Q: The target is a DUF3224 domain-containing protein from Actinomycetes: MVEIGELLTEERGRTVGRRVVAIEGGAVKVEVTFHARGVHKGAAYENIGTYWSVAHPGGALYSEWMGGMKTDHGAGLATWRGFGAGRLGEGDVRTYRGSIITENATGELASLTGVLAIFEFSIDDNGDMLRRTWELS

The starting antibody Fv, numbered sequentially along each chain, is: VH: QITLKESGPTLVKPTQTLTLTCTVSGFSLTSYAVHWIRQPPGKALEWLGVISSLDKKSYNAAFMSRLTITKDNSKNQVVLTMNNMDPVDTATYYCAREHLFSFFPAYWGQGTLVTVSS VL: DIQMTQSPSSLSASVGDRVTITCKASQDIFYFVAWYQQKPGKAPKLLIYDADRRHTGVPDRFSGSGYGTDFTFTISSLQPEDIATYFCQQNDFTLGTFGQGTKLEIK

A: All structures and binding effects discussed here are predicted by computation rather than measured in a laboratory.

Q: Would the VH S31R design be preferred over the starting sequence for engaging the target?

A: Yes, it is predicted to bind better. Neither serine nor arginine at this CDR-H1 position keeps a steady contact with the target, so the contacts do not explain the gain. This design becomes the parent sequence.

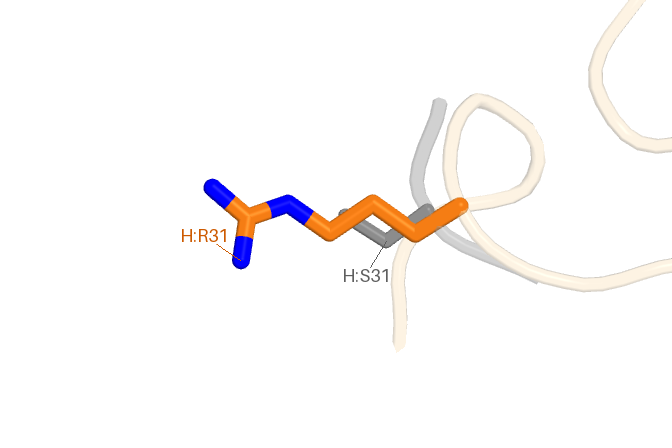
VH S31R is shown with the old side chain gray and the new one orange; target residues, blue in close-ups, are too distant to appear here. Each close-up shows one of several predicted models, with close polar atoms joined by dashes; the text follows the consensus of the predictions, so the two can differ.

Q: Would VL F30S together with VL F93R leave the antibody binding any differently?

A: No, predicted binding is essentially unchanged. In CDR-L1, Phe30 rests against target His35, Arg37 and Glu46, whereas serine only grazes Arg37. In CDR-L3, Arg93 keeps the contact with target Arg37 despite their like charges, and trades packing on Gly38 and Ala44 for a hydrogen bond to the Tyr45 backbone and a salt bridge with Asp72. Gains and losses may cancel. Neither change is kept.

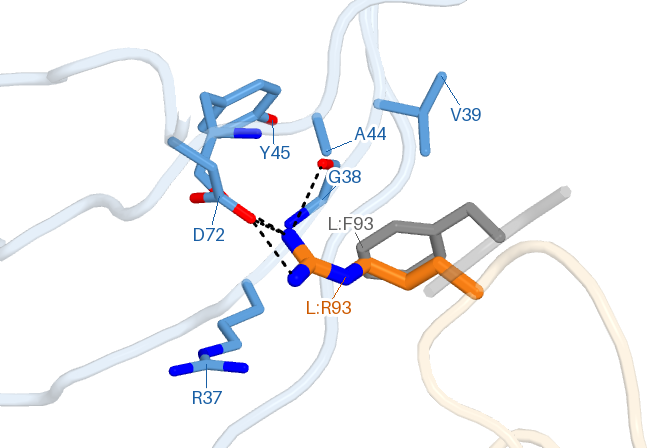
VL F93R is shown with target Arg37, Gly38, Ala44, Tyr45 and Asp72.

Q: Does the VH F103E design lose affinity for the target?

A: Yes, predicted affinity falls sharply. Phe103 in CDR-H3 lies against target Glu11 and Arg12, and with glutamate the antibody cannot be placed reliably. Losing the ring and bringing a negative charge near target Glu11 are both plausible causes. The parent sequence stands.

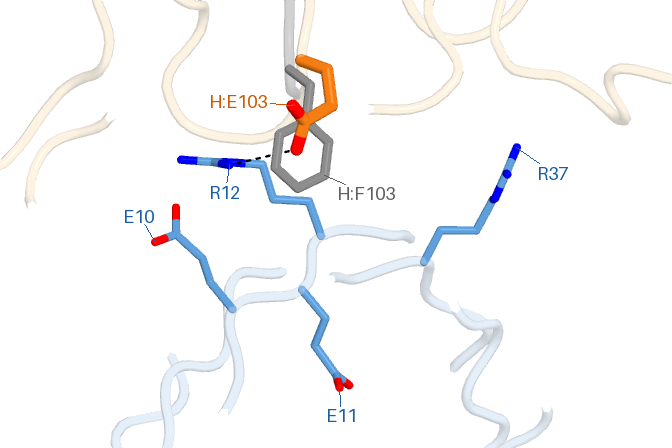
VH F103E is shown with target Glu10, Glu11, Arg12 and Arg37.

Q: Does VH H99W make this antibody a weaker binder?

A: Yes, a far weaker one in the prediction, so histidine stays. His99 in CDR-H3 only brushes target Arg12, yet the tryptophan design has no dependable binding pose. That faint contact explains little; the larger ring may disturb the shape of the loop.

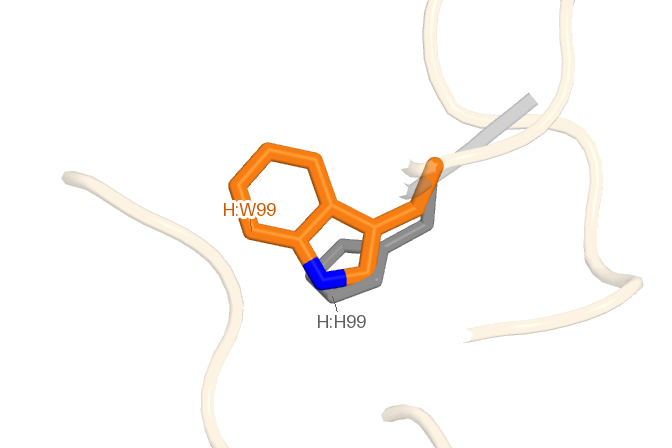
VH H99W is shown with no target residue near enough to draw.

Q: What is the expected effect of VH F103Y on binding?

A: It is expected to have essentially no effect. Tyrosine still lies against target Arg12, gives up the Glu11 contact and hydrogen bonds to the backbones of Arg12 and Arg37. Set beside the glutamate result, this suggests that the aromatic ring matters more than added polar contacts. Phenylalanine stays.

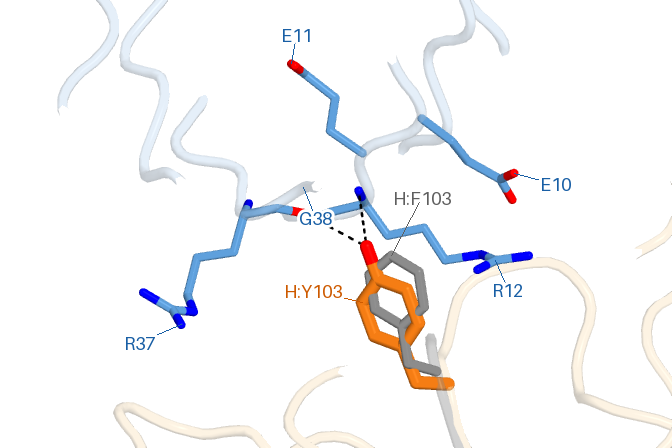
VH F103Y is shown with target Glu11, Arg12, Arg37 and Gly38.

Q: Would VL D50R likely compromise the antibody's hold on the target?

A: Yes, the modelled hold is far weaker, and the change is dropped. Asp50 in CDR-L2 makes a backbone hydrogen bond with target Arg14, while the arginine design finds no convincing pose. A long, positive side chain probably crowds or repels that target arginine.

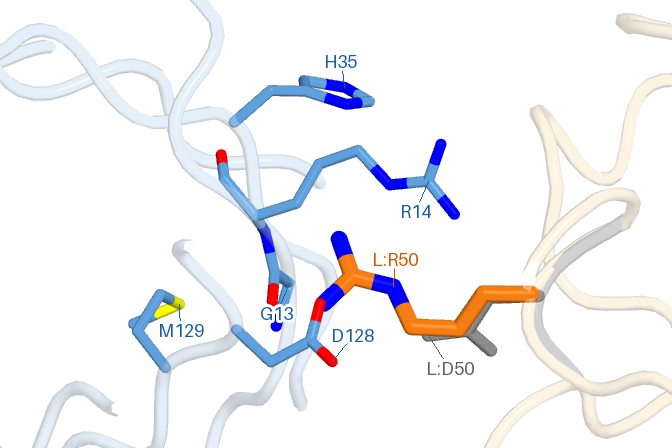
VL D50R is overlaid on the parent sequence's pose, with target Gly13, Arg14, His35, Asp128 and Met129.

Q: Would the VL F32W design be preferred over the parent sequence?

A: No, neither is predicted to bind better. Phe32 in CDR-L1 sits against target Arg37, and tryptophan reaches Ala36 as well. Elsewhere, VH Ser53 loses its hydrogen bond to target Arg132. The wider contact brings no clear benefit, so the parent sequence stands.

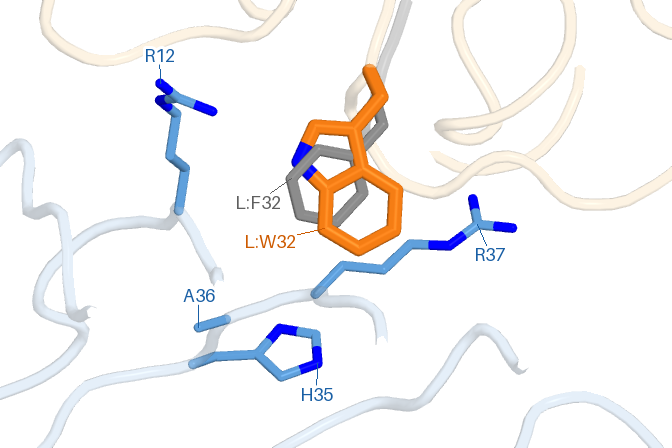
VL F32W is shown with target Arg12, His35, Ala36 and Arg37.

Q: Would VH L54Y leave the antibody binding any differently?

A: Yes, it is predicted to bind more strongly. Leu54 in CDR-H2 touches target Leu7 and Arg132; tyrosine keeps both and adds Trp134. The larger aromatic side chain probably covers this patch more fully, although the hydrogen bond from VH Ser53 to target Arg132 is lost. L54Y joins S31R in the parent sequence.

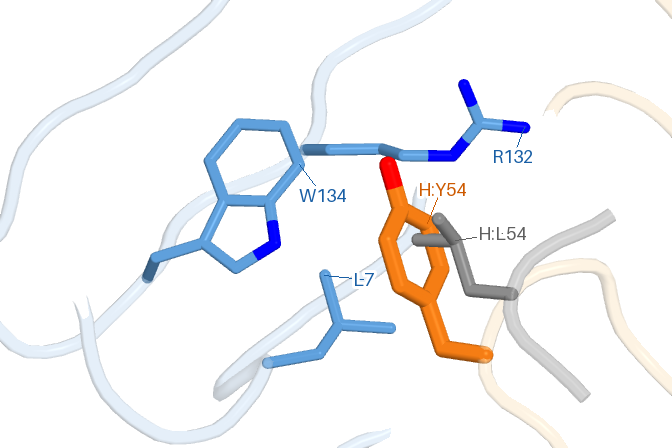
VH L54Y is shown with target Leu7, Arg132 and Trp134.

Q: Does the VL R53K design lose affinity?

A: Yes, computed affinity drops, so arginine stays. Arg53 in CDR-L2 forms a salt bridge with target Asp128 and a hydrogen bond to the Asp128 neighbour Asn126, through its backbone. Lysine keeps both, but leans on target Arg14 instead of Asp128. Charge alone seems insufficient, and arginine's flat guanidinium group may fit better here.

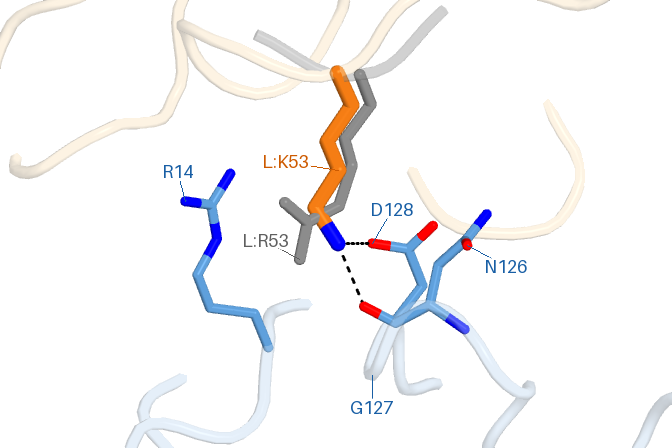
VL R53K is shown with target Arg14, Asn126, Gly127 and Asp128.

Q: Does VH S53Q make this antibody a weaker binder?

A: Yes, it is predicted to be weaker. Ser53 in CDR-H2 now only skims target Arg132, and glutamine makes similarly faint contact with Glu10 and Arg132. These contacts offer no clear reason for the loss. Serine is retained.

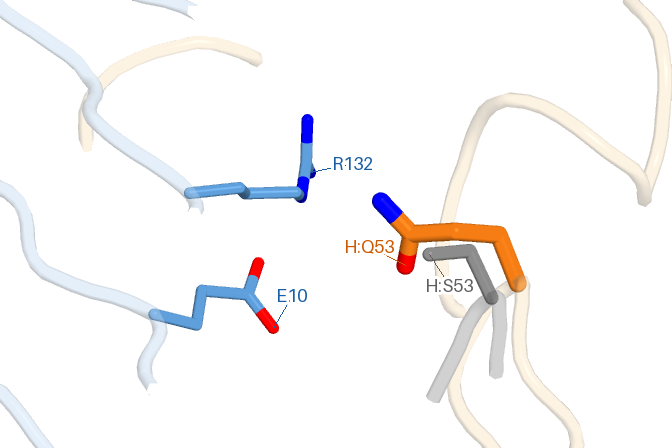
VH S53Q is shown with target Glu10 and Arg132.

Q: What is the expected effect of VL D52R?

A: It is expected to diminish binding greatly. Asp52 in CDR-L2 forms a salt bridge with target Arg14, and with arginine no reliable pose emerges. Reversing the charge likely turns attraction into repulsion, echoing VL D50R. The parent sequence keeps its aspartate.

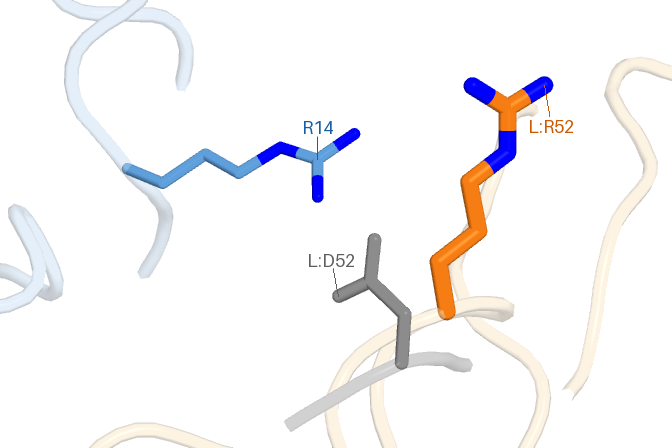
VL D52R is shown with target Arg14.

Q: Would VH L100H together with VL R53H likely compromise the hold on the target?

A: Yes, the predicted hold loosens, and neither change is kept. In CDR-H3, His100 preserves leucine's backbone hydrogen bond with target Arg12, adding a hydrogen bond to Ser122 and contact with Leu130. VL His53 hydrogen bonds to target Arg14 and Asp128, but lacks arginine's salt bridge to Asp128 and its bond to the Asn126 backbone. A cost from losing arginine would fit the lysine result, though the two changes cannot be separated here.

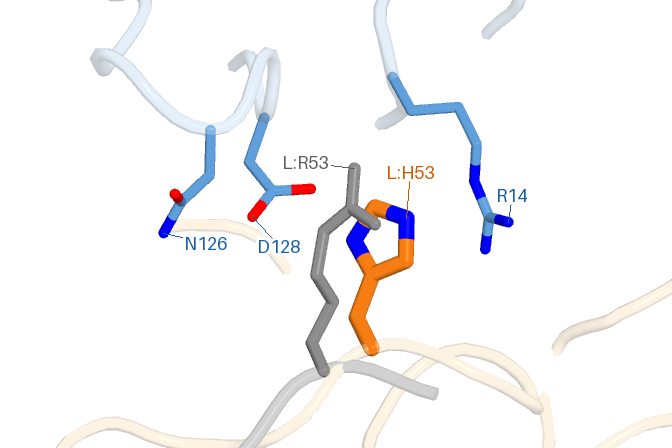
VL R53H is shown with target Arg14, Asn126 and Asp128.

Q: Would a design with VH F101Y and VL F32W be preferred over the parent sequence?

A: Yes, it is predicted to bind far better. In CDR-H3, Tyr101 keeps phenylalanine's contacts with target Asp124, Asp128, Met129 and Leu130, while losing Val93, Ser122 and Ile123. VL Trp32 extends from target Arg37 onto His35, Ala36 and Glu46. Nearby, VL Tyr31 gains a hydrogen bond to the target Arg14 backbone, and VL Phe30 and Phe93 come away from target Arg37.

F32W alone makes no difference in an earlier parent sequence, which hints at a role for the tyrosine or the combination, but F101Y never appears alone. Both changes are carried forward.

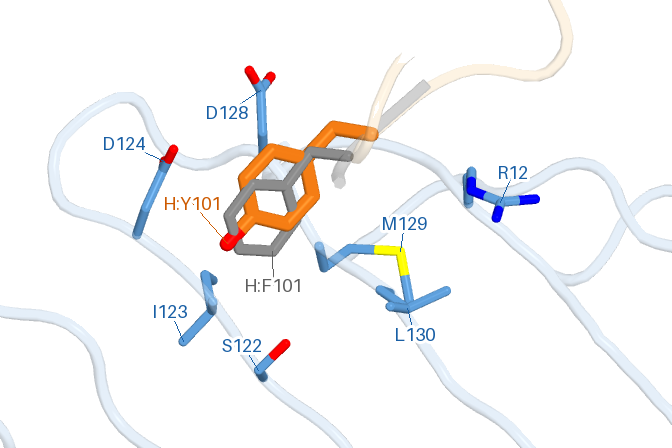
VH F101Y is shown with target Ser122, Ile123, Asp124, Asp128, Met129 and Leu130.

Q: Would VH F103W leave the antibody binding any differently?

A: No, modelled binding is about the same. VH Phe103 contacts target Glu11, Arg12 and Gly38; tryptophan covers Glu10, Glu11, Arg12 and Arg37, and hydrogen bonds to the Arg37 backbone. As with tyrosine, an aromatic ring seems to be enough. The parent sequence stands.

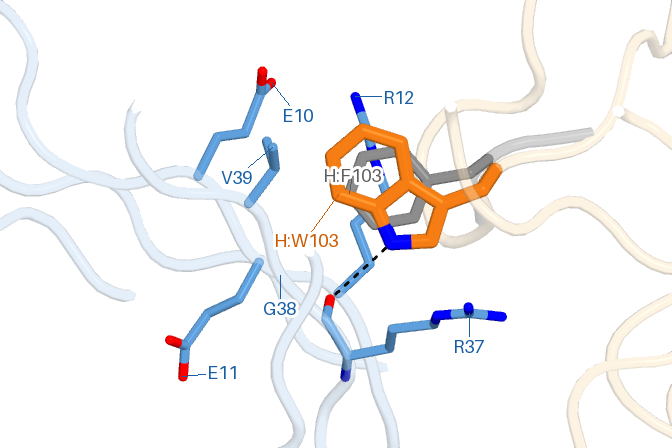
VH F103W is shown with target Glu10, Glu11, Arg12, Arg37 and Gly38.

Q: Which design comes out best overall?

A: The one carrying VH S31R, L54Y and F101Y with VL F32W, which is predicted to bind far better than the start and has a confidently modelled interface.

Its sequence is: VH: QITLKESGPTLVKPTQTLTLTCTVSGFSLTRYAVHWIRQPPGKALEWLGVISSYDKKSYNAAFMSRLTITKDNSKNQVVLTMNNMDPVDTATYYCAREHLYSFFPAYWGQGTLVTVSS VL: DIQMTQSPSSLSASVGDRVTITCKASQDIFYWVAWYQQKPGKAPKLLIYDADRRHTGVPDRFSGSGYGTDFTFTISSLQPEDIATYFCQQNDFTLGTFGQGTKLEIK

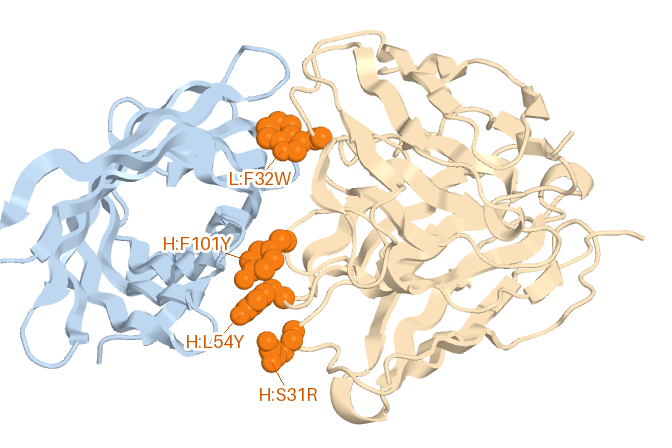
The final complex is shown with the target pale blue, the antibody pale orange and the side chains that differ from the start as orange spheres.

Q: What does this target want from a binder?

A: The predictions favor aromatic side chains laid over the target's strands and an adjoining loop. These include tyrosine at VH 54 against target Leu7, Arg132 and Trp134, and phenylalanine, tyrosine or tryptophan at VH 103 against target Arg12. They also favor VH Tyr101 and VL Trp32 as a pair, the first by target Asp124 and Asp128 to Leu130, the second across target His35 to Arg37.

In CDR-L2, they favor aspartates at VL 50 and 52 facing target Arg14, and arginine at VL 53 facing target Asp128. VH Glu98 pairs with target Arg12, though no change probes its importance, and VH Arg31 helps for no visible reason.

They argue against arginine at VL 50 or 52, glutamate at VH 103 and replacing VL Arg53, even with lysine. Tryptophan at VH 99 and glutamine at VH 53 are also disfavored, so a position that hardly meets the target is not necessarily free to take a larger side chain.